# Fitting a nanobody to the helices of an ATP cone protein

A lone tryptophan, flanked by methionines on a helix, marks the site where this nanobody is modelled to meet its target, an ATP cone domain-containing protein from Fluviicoccus. The structures and every effect on binding described here are computed predictions, not measurements.

Target sequence: MTTPAIRLGPSTLRKRNGDTAAFDLNKIERAITAAGEGIDEFGPAMAWMLAHAVEVYLADLKELDTAQVQDMVEQQLMEAGYFRTARAFILQRERRRVERLTAGL

Starting nanobody sequence: QVQLQESGGGLVQAGGSLRLSCAKSGRNVDLLVMGWFRQAPGKEREFVAAINWKTDSTNYADSVKGRFTILRDKGMNTAYLQMNSLEPEDTAVYYCAAIYWSYSSPKLKWFWGQGTQVTVSS

Computed backbone of the complex, before any changes:
Amino acid sequence: MTTPAIRLGPSTLRKRNGDTAAFDLNKIERAITAAGEGIDEFGPAMAWMLAHAVEVYLADLKELDTAQVQDMVEQQLMEAGYFRTARAFILQRERRRVERLTAGL
Amino acid sequence: QVQLQESGGGLVQAGGSLRLSCAKSGRNVDLLVMGWFRQAPGKEREFVAAINWKTDSTNYADSVKGRFTILRDKGMNTAYLQMNSLEPEDTAVYYCAAIYWSYSSPKLKWFWGQGTQVTVSS
């Protein structure tokens, strides 16, 4: 017996500028993998577990923005005890924000 | 308030089979992901298998594919690890892990069991 395909998570995200983007579990998983490997705390298998937990949690939300997704990922990393990875994730997020402000101002 | 309890570990001959159980007890929460890790003496803890509690998607370490199967019983809030064709290299402490959602404190929670020893003799 095969398990039918289940659509989980909201189909779209609302960006800071009001535009919408597609929700992409693979993008979340890749971001978590890159953060964990960059700090040498965990690899793709743990990232798989974290990304899938985020997907299930977000599945019932009608509207979701990119900041809420990033906040949840940061919280997960801290709850799992990956504090160095959480710090790296937060700093990269802040670096991107500063780059946006510098480029657009 | 949430506890994970592993059982089913022990000594088994090479080529044999063993089934581990991980039961969640305590407060009602939404299970999201459950999985198994193992740690052999002198080695780092490694991933074995995990299952998405809602979709049944699974992930296995390459070293156990085809020999180990992760299963779940949603009614019992229990995950199982069926281990077949066991080898001495599978000797380790096996840890259950789970990710839950807590309604009263809206955040994801990680829980680890205390571990159960599996020893495969040649």
């Amino acid at each position: 017996m095969t398990t039918p395909a289940i659509r989980l998570g909201p189909s779209t995200l609302r960006k800071r500028n009001g535009d919408t983007a597609a929700f992409d579990l693979n993008k979340i998983e890749r971001a978590i993998t890159a953060a964990g490997e960059g700090i040498d705390e965990f690899g793709p298998a743990m990232a798989w577990m974290l990304a899938h937990a985020v997907e299930v949690y977000l599945a019932d939300l009608k509207e979701l923005d990119t900041a809420q997704v990033q906040d949840m990922v940061e919280q997960q990393l801290m709850e799992a005890g990956y504090f160095r990875t959480a710090r790296a994730f937060i700093l990269q997020r802040e670096r991107r924000r500063v780059e946006r402000l510098t480029a657009g101002l | 308030q949430v506890q994970l309890q592993e059982s089913g570990g022990g000594l088994v001959q090479a080529g044999g089979s063993l089934r581990l159980s991980c039961a969640k007890s305590g407060r009602n929460v939404d299970l999201l992901v459950m999985g198994w890790f193992r740690q052999a003496p002198g080695k780092e803890r490694e991933f074995v298998a995990a299952i998405n509690w809602k979709t049944d998607s699974t992930n296995y370490a390459d070293s156990v594919k085809g020999r180990f199967t992760i299963l779940r019983d949603k009614g019992m809030n229990t995950a199982y690890l069926q281990m077949n064709s066991l080898e001495p290299e599978d000797t380790a402490v096996y840890y259950c892990a789970a990710i839950y959602w807590s309604y009263s404190s809206p955040k994801l929670k990680w829980f680890w069991g205390q571990g159960t020893q599996v020893t495969v003799s040649s």

Numbering runs sequentially along each chain, not by an antibody scheme. Every mutation is in the nanobody, whose three variable loops are CDR1, CDR2 and CDR3. Each step is compared with the parent sequence, meaning the best design up to that point.

## Step 1

Is Gly35→Ile anything to worry about?

Result: Yes, binding is predicted to worsen greatly, and the parent sequence stays. Gly35 of CDR1 only grazes target Met49, and with isoleucine the nanobody cannot be placed reliably. A branched side chain may simply not fit where glycine has none.

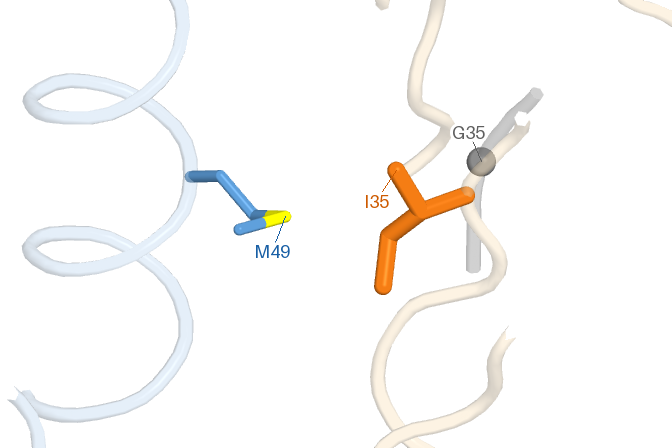
Gly35→Ile beside target Met49, with the old residue in gray, the new side chain in orange and the target in blue. These views use one predicted model apiece and draw its polar contacts as dashes; the text counts only contacts that most of the models share.

## Step 2

Suppose someone swaps in Val33→Met + Lys109→Asn. Is that an upgrade?

Result: No, it is a predicted downgrade and is dropped. Val33 of CDR1 nestles against target Met49, His52 and Ala53, while Lys109 of CDR3 has no lasting contact. The variant yields no trustworthy complex. Methionine may be too long for valine's niche, though the two mutations are not separated.

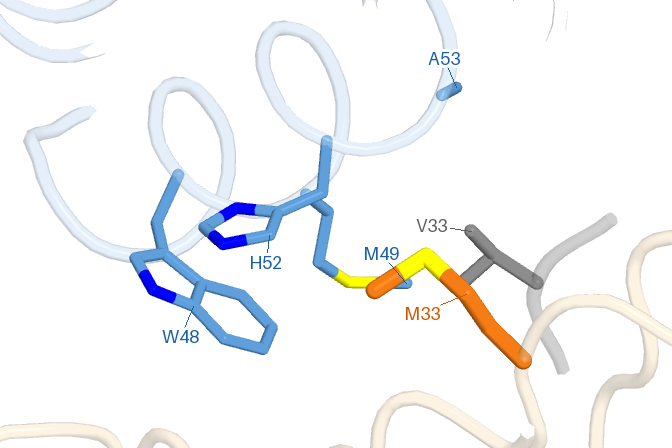
Val33→Met with target Trp48, Met49, His52 and Ala53.

## Step 3

How is binding affected by Ile51→Arg + Lys54→Thr + Leu108→Phe?

Result: Hardly at all in the prediction, so the parent sequence stands. Position 51 skims target Trp48 either way, and Thr54 keeps target Val56 while adding Ile6. Phe108 stays on target Tyr57 but trades Ala53 and Gln76 for Val56. The nanobody shifts, gaining contacts near the target's N-terminus as Leu32 leaves the helix, so gains and losses may cancel.

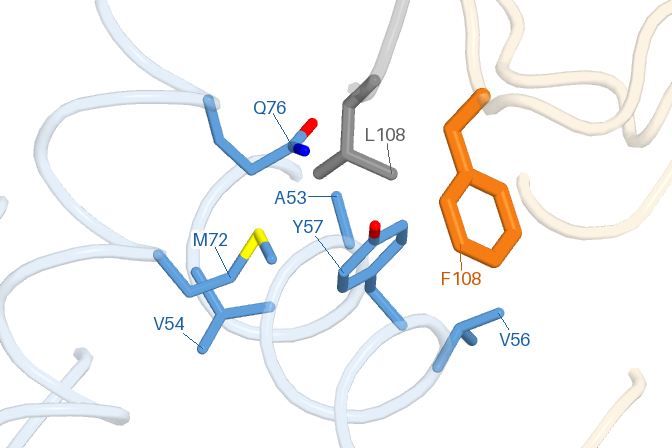
Leu108→Phe with target Ala53, Val56, Tyr57 and Gln76.

## Step 4

Does Asp30→Arg + Ser57→Ile weaken the interaction?

Result: No, the modelled interaction tightens, and this becomes the parent sequence. In CDR1, Asp30 has no stable partner, whereas Arg30 forms a salt bridge with target Asp60. In CDR2, Ser57 only brushes target Trp48 and His52, whereas the larger, nonpolar Ile57 rests against that histidine. Better charge matching, added packing or both could be responsible.

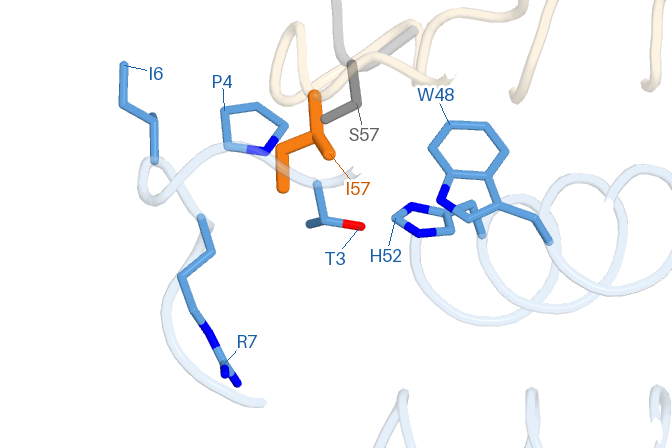
Ser57→Ile with target Pro4, Arg7, Trp48 and His52.

## Step 5

Does Arg30→Val favor binding or disfavor it?

Result: Neither, by the prediction, and Arg30 stays. Valine gives up the salt bridge to target Asp60, and the nanobody's Leu108 loses touch with target Met72. The bridge therefore looks dispensable, suggesting that the previous gain owes more to Ile57 or to removing the negatively charged Asp30.

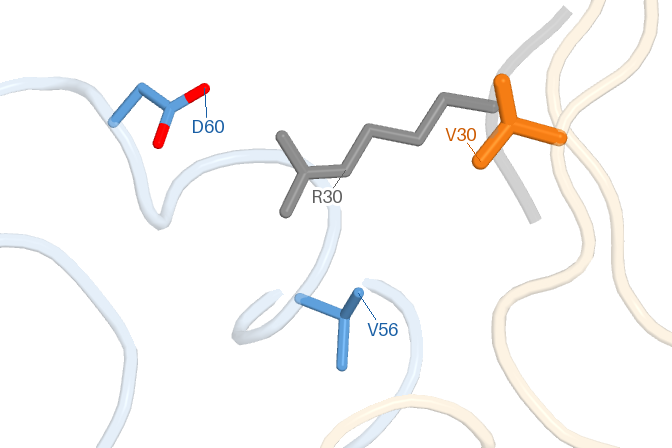
Arg30→Val with target Val56 and Asp60.

## Step 6

If we make Lys54→Met + Leu108→Lys, do we lose affinity?

Result: Yes, predicted affinity falls sharply, and neither mutation is kept. In the parent sequence, Lys54 lies against target Leu8 and Val56. Leu108 sits among target Tyr57, Met72 and Gln76, with a backbone hydrogen bond to the last. The variant has no dependable placement to inspect, but burying a charge in leucine's largely nonpolar niche is a plausible cost.

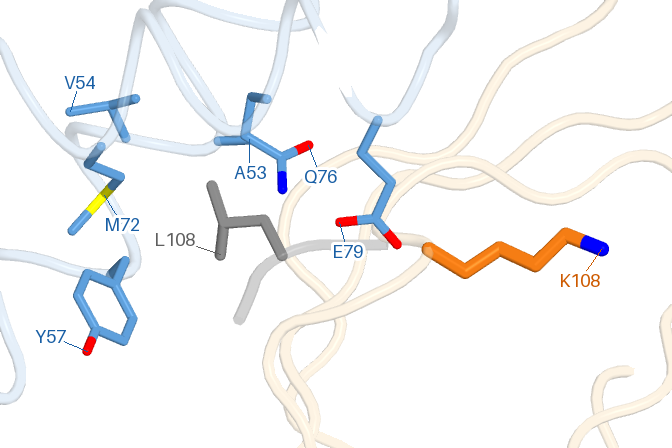
Leu108→Lys, laid onto the earlier design's pose, with target Tyr57, Met72, Gln76 and Glu79.

## Step 7

Should Val33→Ile + Asp56→Leu + Trp101→Phe raise any concern?

Result: Yes, binding is predicted to worsen, and the parent sequence is retained. Ile33 keeps valine's contacts with target Met49, His52 and Ala53, Phe101 still meets target Tyr57, and position 56 remains unengaged. Elsewhere, Asn52 loses its hydrogen bond to target Glu55, and Thr55 leaves target Leu8. Altered side-chain sizes may nudge CDR2 out of place, but no single mutation can be blamed.

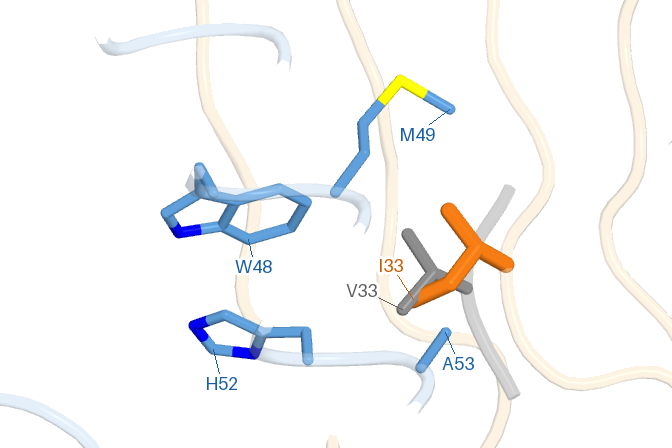
Val33→Ile with target Trp48, Met49, His52 and Ala53.

## Step 8

Would swapping in Asn59→Leu + Pro106→Phe be an upgrade?

Result: No, the prediction is more of a wash, and the pair is set aside. Leu59 keeps asparagine's contact with target Trp48 and adds Ala45, while position 106 has no regular partner before or after. Extra nonpolar surface at these spots seems to buy little.

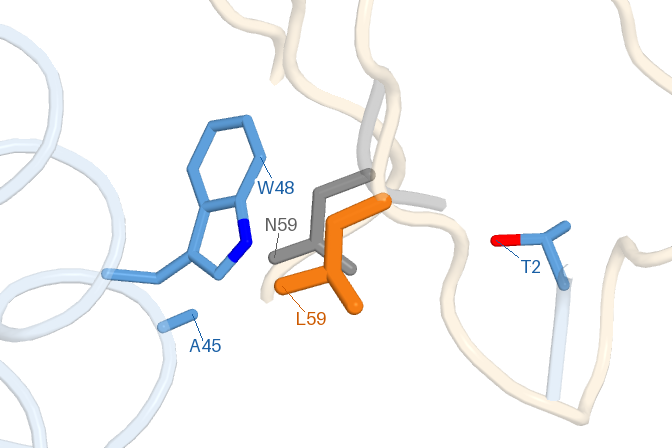
Asn59→Leu with target Thr2, Ala45 and Trp48.

## Step 9

How does binding respond to Leu32→Ser + Lys54→Arg + Leu108→Ile?

Result: Positively, as modelled, and all three enter the parent sequence. Arg54 keeps lysine's contact with target Val56, trades Leu8 for Ala59 and forms a salt bridge with Glu55, perhaps helped by arginine's longer reach.

The other two lose contacts. Ser32 retains target Ala53 and Val56, and Ile108 retains target Met72 and Gln76 without the backbone hydrogen bond. Both let go of target Tyr57, which the nanobody's Pro106 picks up. The salt bridge is an attractive explanation, but the gain belongs to the set.

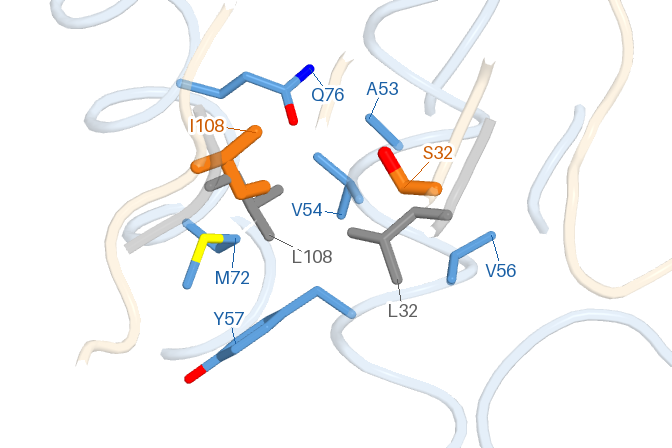
Leu108→Ile and Leu32→Ser with target Ala53, Val56, Tyr57, Met72 and Gln76.

## Step 10

Does Trp110→Ile weaken the interaction?

Result: No, the computed interaction is essentially unaffected, and Trp110 stays. This CDR3 tryptophan spans target Met46, Met49, Leu50 and Ala80, while isoleucine reaches only the alanine. Framework Phe37 and Phe47 each lose a target methionine, but Arg30 gains hydrogen bonds to the backbone of target Val56 and Tyr57, which may compensate. The large ring appears replaceable.

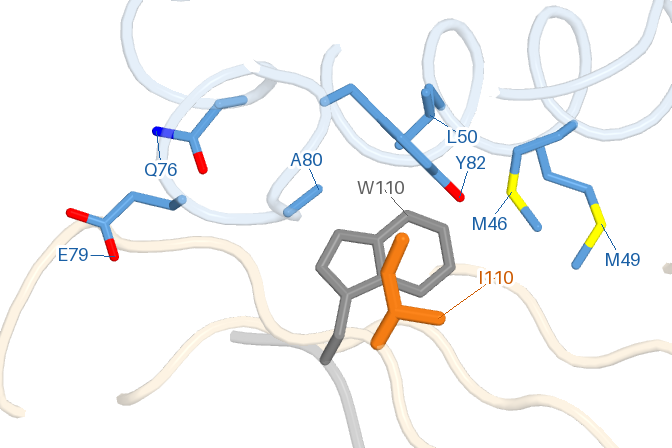
Trp110→Ile with target Met46, Met49, Leu50, Ala80 and Tyr82.

## Step 11

Is binding favored or disfavored by Leu31→Phe?

Result: Neither, the prediction suggests, so the parent sequence holds. Both side chains at this CDR1 position merely skim target Val56, leaving a ring little to work with. Elsewhere, Arg54 gains a hydrogen bond to the backbone of target Arg7, while Ile57 and Lys107 lose packing against target Pro4 and Glu79, respectively.

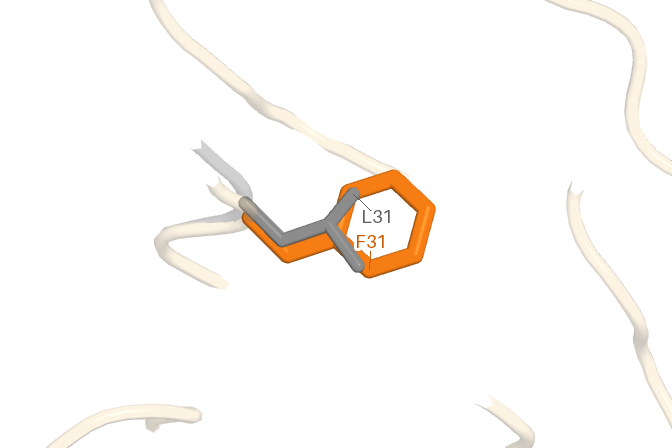
Leu31→Phe, with no target residue close enough to be drawn.

## Step 12

Do we lose affinity with Ser32→Asp + Ile57→Thr?

Result: Yes, affinity is expected to fall, and the pair is discarded. Asp32 keeps target Val56 but loses Ala53. Thr57 keeps target His52 and exchanges Pro4 and Leu8 for Trp48. The nanobody's Val33, Phe47 and Lys107 each shed a contact too. A carboxylate is probably ill suited to this nonpolar stretch of helix, though the smaller, more polar threonine may share the blame.

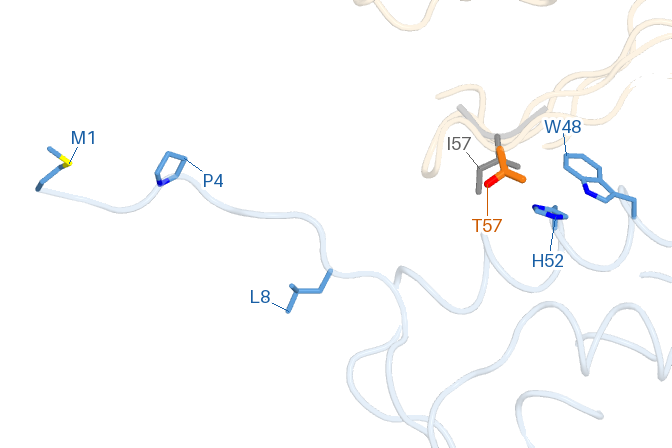
Ile57→Thr with target Pro4, Leu8, Trp48 and His52.

## Step 13

Is there reason to worry about Leu31→Ile?

Result: No, it is predicted to leave binding alone, and Leu31 stays. Isoleucine, like leucine, scarcely reaches target Val56, and Ile57 parts from target Pro4 at no evident cost. With phenylalanine also tolerated, position 31 appears peripheral.

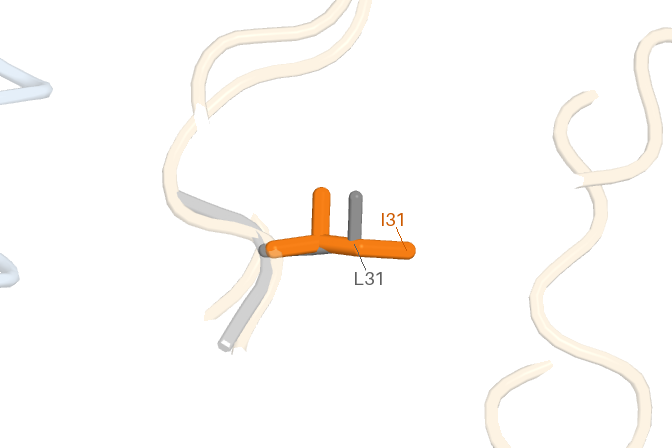
Leu31→Ile, with no target residue near enough to appear.

## Step 14

Suppose Trp110→Phe is swapped in. Does that upgrade binding?

Result: No, it is computed to be about even and is not adopted. The smaller ring holds target Met46 and Met49 but falls short of Leu50 and Ala80, and the nanobody's Ile57 again loses target Pro4. As with isoleucine, a smaller footprint at position 110 need not mean weaker predicted binding.

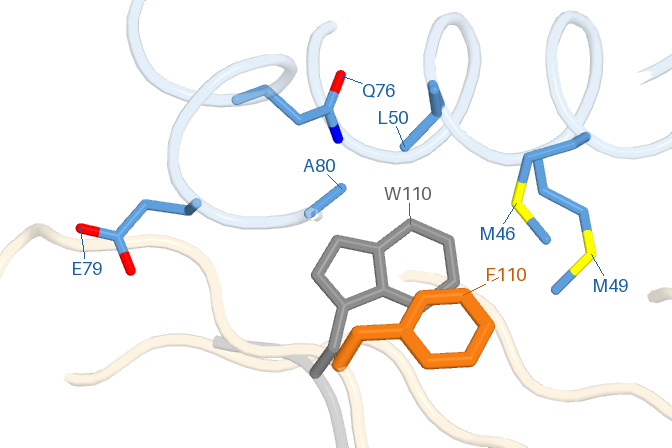
Trp110→Phe with target Met46, Met49, Leu50 and Ala80.

## Step 15

How is binding affected by Ala50→Trp + Ile108→Asn?

Result: Negatively, in the prediction, so the parent sequence is unchanged. Trp50 keeps alanine's contacts with target Trp48 and Met49 and adds a hydrogen bond to the backbone of Ala45. Asn108 hydrogen-bonds to target Gln76 but loses Met72. Meanwhile, Phe37 comes away from target Met46 and Met49, and Val33 from target Ala53. The bulky tryptophan may prop the surfaces apart, and the new hydrogen bonds apparently do not repay the lost packing.

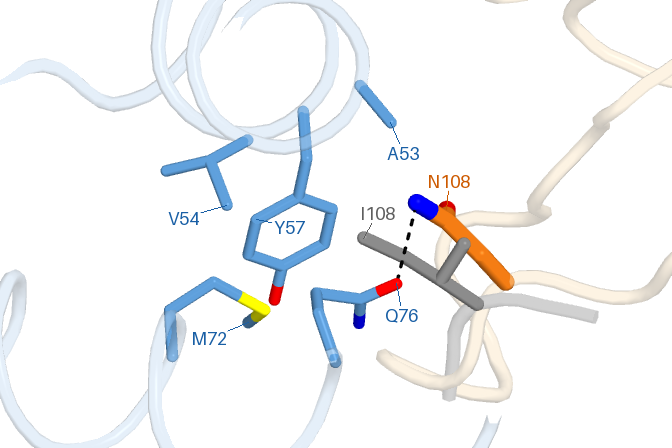
Ile108→Asn with target Tyr57, Met72 and Gln76.

## Step 16

Does Ser32→Leu weaken the interaction?

Result: No, it tightens in the model, and leucine returns to the parent sequence. Leu32 covers target Ala53 and Val56, as serine does, and also reaches Tyr57. Arg30 settles against that tyrosine and hydrogen-bonds to the backbone of target Val56 and Tyr57, although Pro106 and Ile57 each lose a contact. A larger nonpolar side chain seems to suit this patch, implying that step 9 gains through Arg54, Ile108 or both, despite the serine.

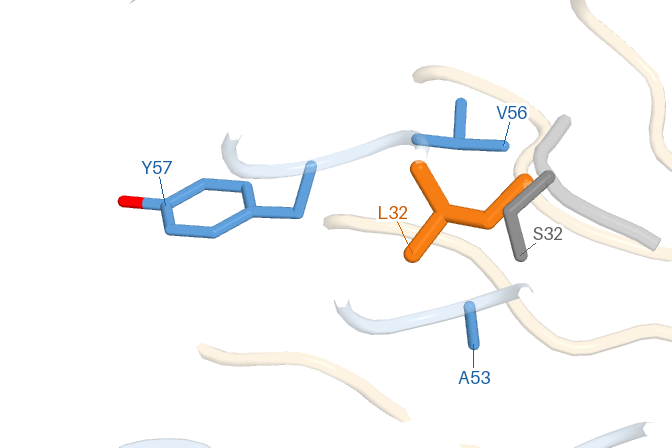
Ser32→Leu with target Ala53, Val56 and Tyr57.

## Step 17

Does Thr55→Val + Trp101→Pro + Ile108→His favor binding or disfavor it?

Result: It strongly disfavors predicted binding, and none of the three is kept. Val55 sits more firmly on target Leu8 than threonine does, but Pro101 loses tryptophan's contact with target Tyr57. His108 keeps that tyrosine while giving up target Met72 and Gln76, and Arg30 loses its hold on target Val56 and Tyr57. Stripping nonpolar packing from around the tyrosine is a likely cause, and proline may also distort CDR3.

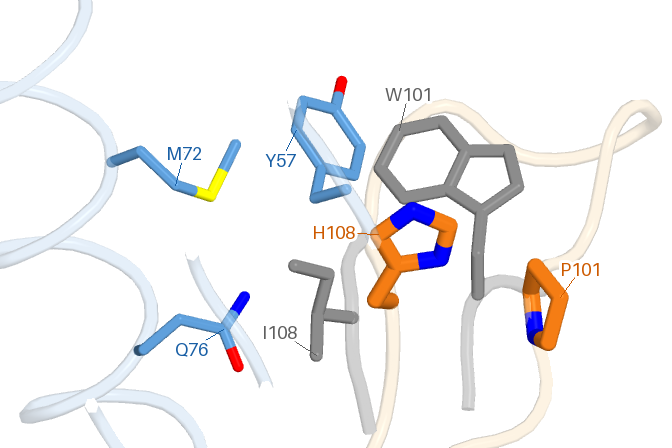
Ile108→His and Trp101→Pro with target Tyr57, Met72 and Gln76.

## Step 18

If we make Trp110→Leu, do we lose affinity?

Result: No, we gain predicted affinity, and the mutation is kept. Leu110 leaves target Met46, Met49 and Leu50, retains Ala80 and adds Tyr82. Other nanobody residues fill in, with Ile99 meeting target Leu50 and Trp112 meeting target Met46, although Phe47 loses target Met49. Isoleucine and phenylalanine bring none of these new contacts, so leucine's shape, beyond its smaller size, seems to matter.

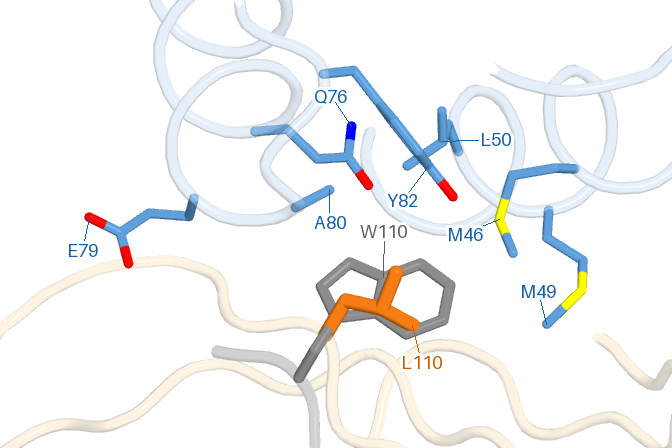
Trp110→Leu with target Met46, Met49, Leu50, Ala80 and Tyr82.

## The best design

The best design overall carries Asp30→Arg + Lys54→Arg + Ser57→Ile + Leu108→Ile + Trp110→Leu. Its interface is modelled with confidence, and it is predicted to bind far better than the starting nanobody.

Final sequence: QVQLQESGGGLVQAGGSLRLSCAKSGRNVRLLVMGWFRQAPGKEREFVAAINWRTDITNYADSVKGRFTILRDKGMNTAYLQMNSLEPEDTAVYYCAAIYWSYSSPKIKLFWGQGTQVTVSS

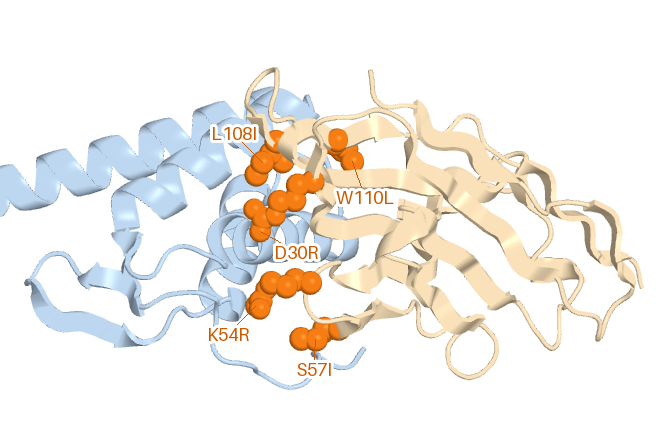
The whole final complex, with the target in pale blue, the nanobody in pale orange and the side chains that differ from the start as orange spheres.

## What this target wants from a binder

The predictions favor a close, nonpolar fit along the target helix from Ala45 to Tyr57. Near target Met49, they favor keeping the nanobody's compact Val33, Gly35 and Ala50, supported by Phe37 and Ile99. Around target Tyr57, they favor leucine at 32, tryptophan at 101 and a nonpolar residue such as isoleucine at 108. Leucine is the best residue tried at 110, facing target Ala80 and Tyr82, and isoleucine at 57 accompanies better predictions than serine or threonine.

Polar contacts border this core: Asn52 with target His52 and Glu55, Arg54 with target Glu55, and Lys107 with target Glu79. Arg30 reaches the target backbone, though valine does about as well when tried, and position 31 tolerates other nonpolar residues.

The predictions argue against added bulk at 33, 35 or 50, aspartate at 32, proline at 101, and charged or polar side chains at 108. Of these warnings, only the one at 35 rests on a single mutation; the rest are inferred from combinations.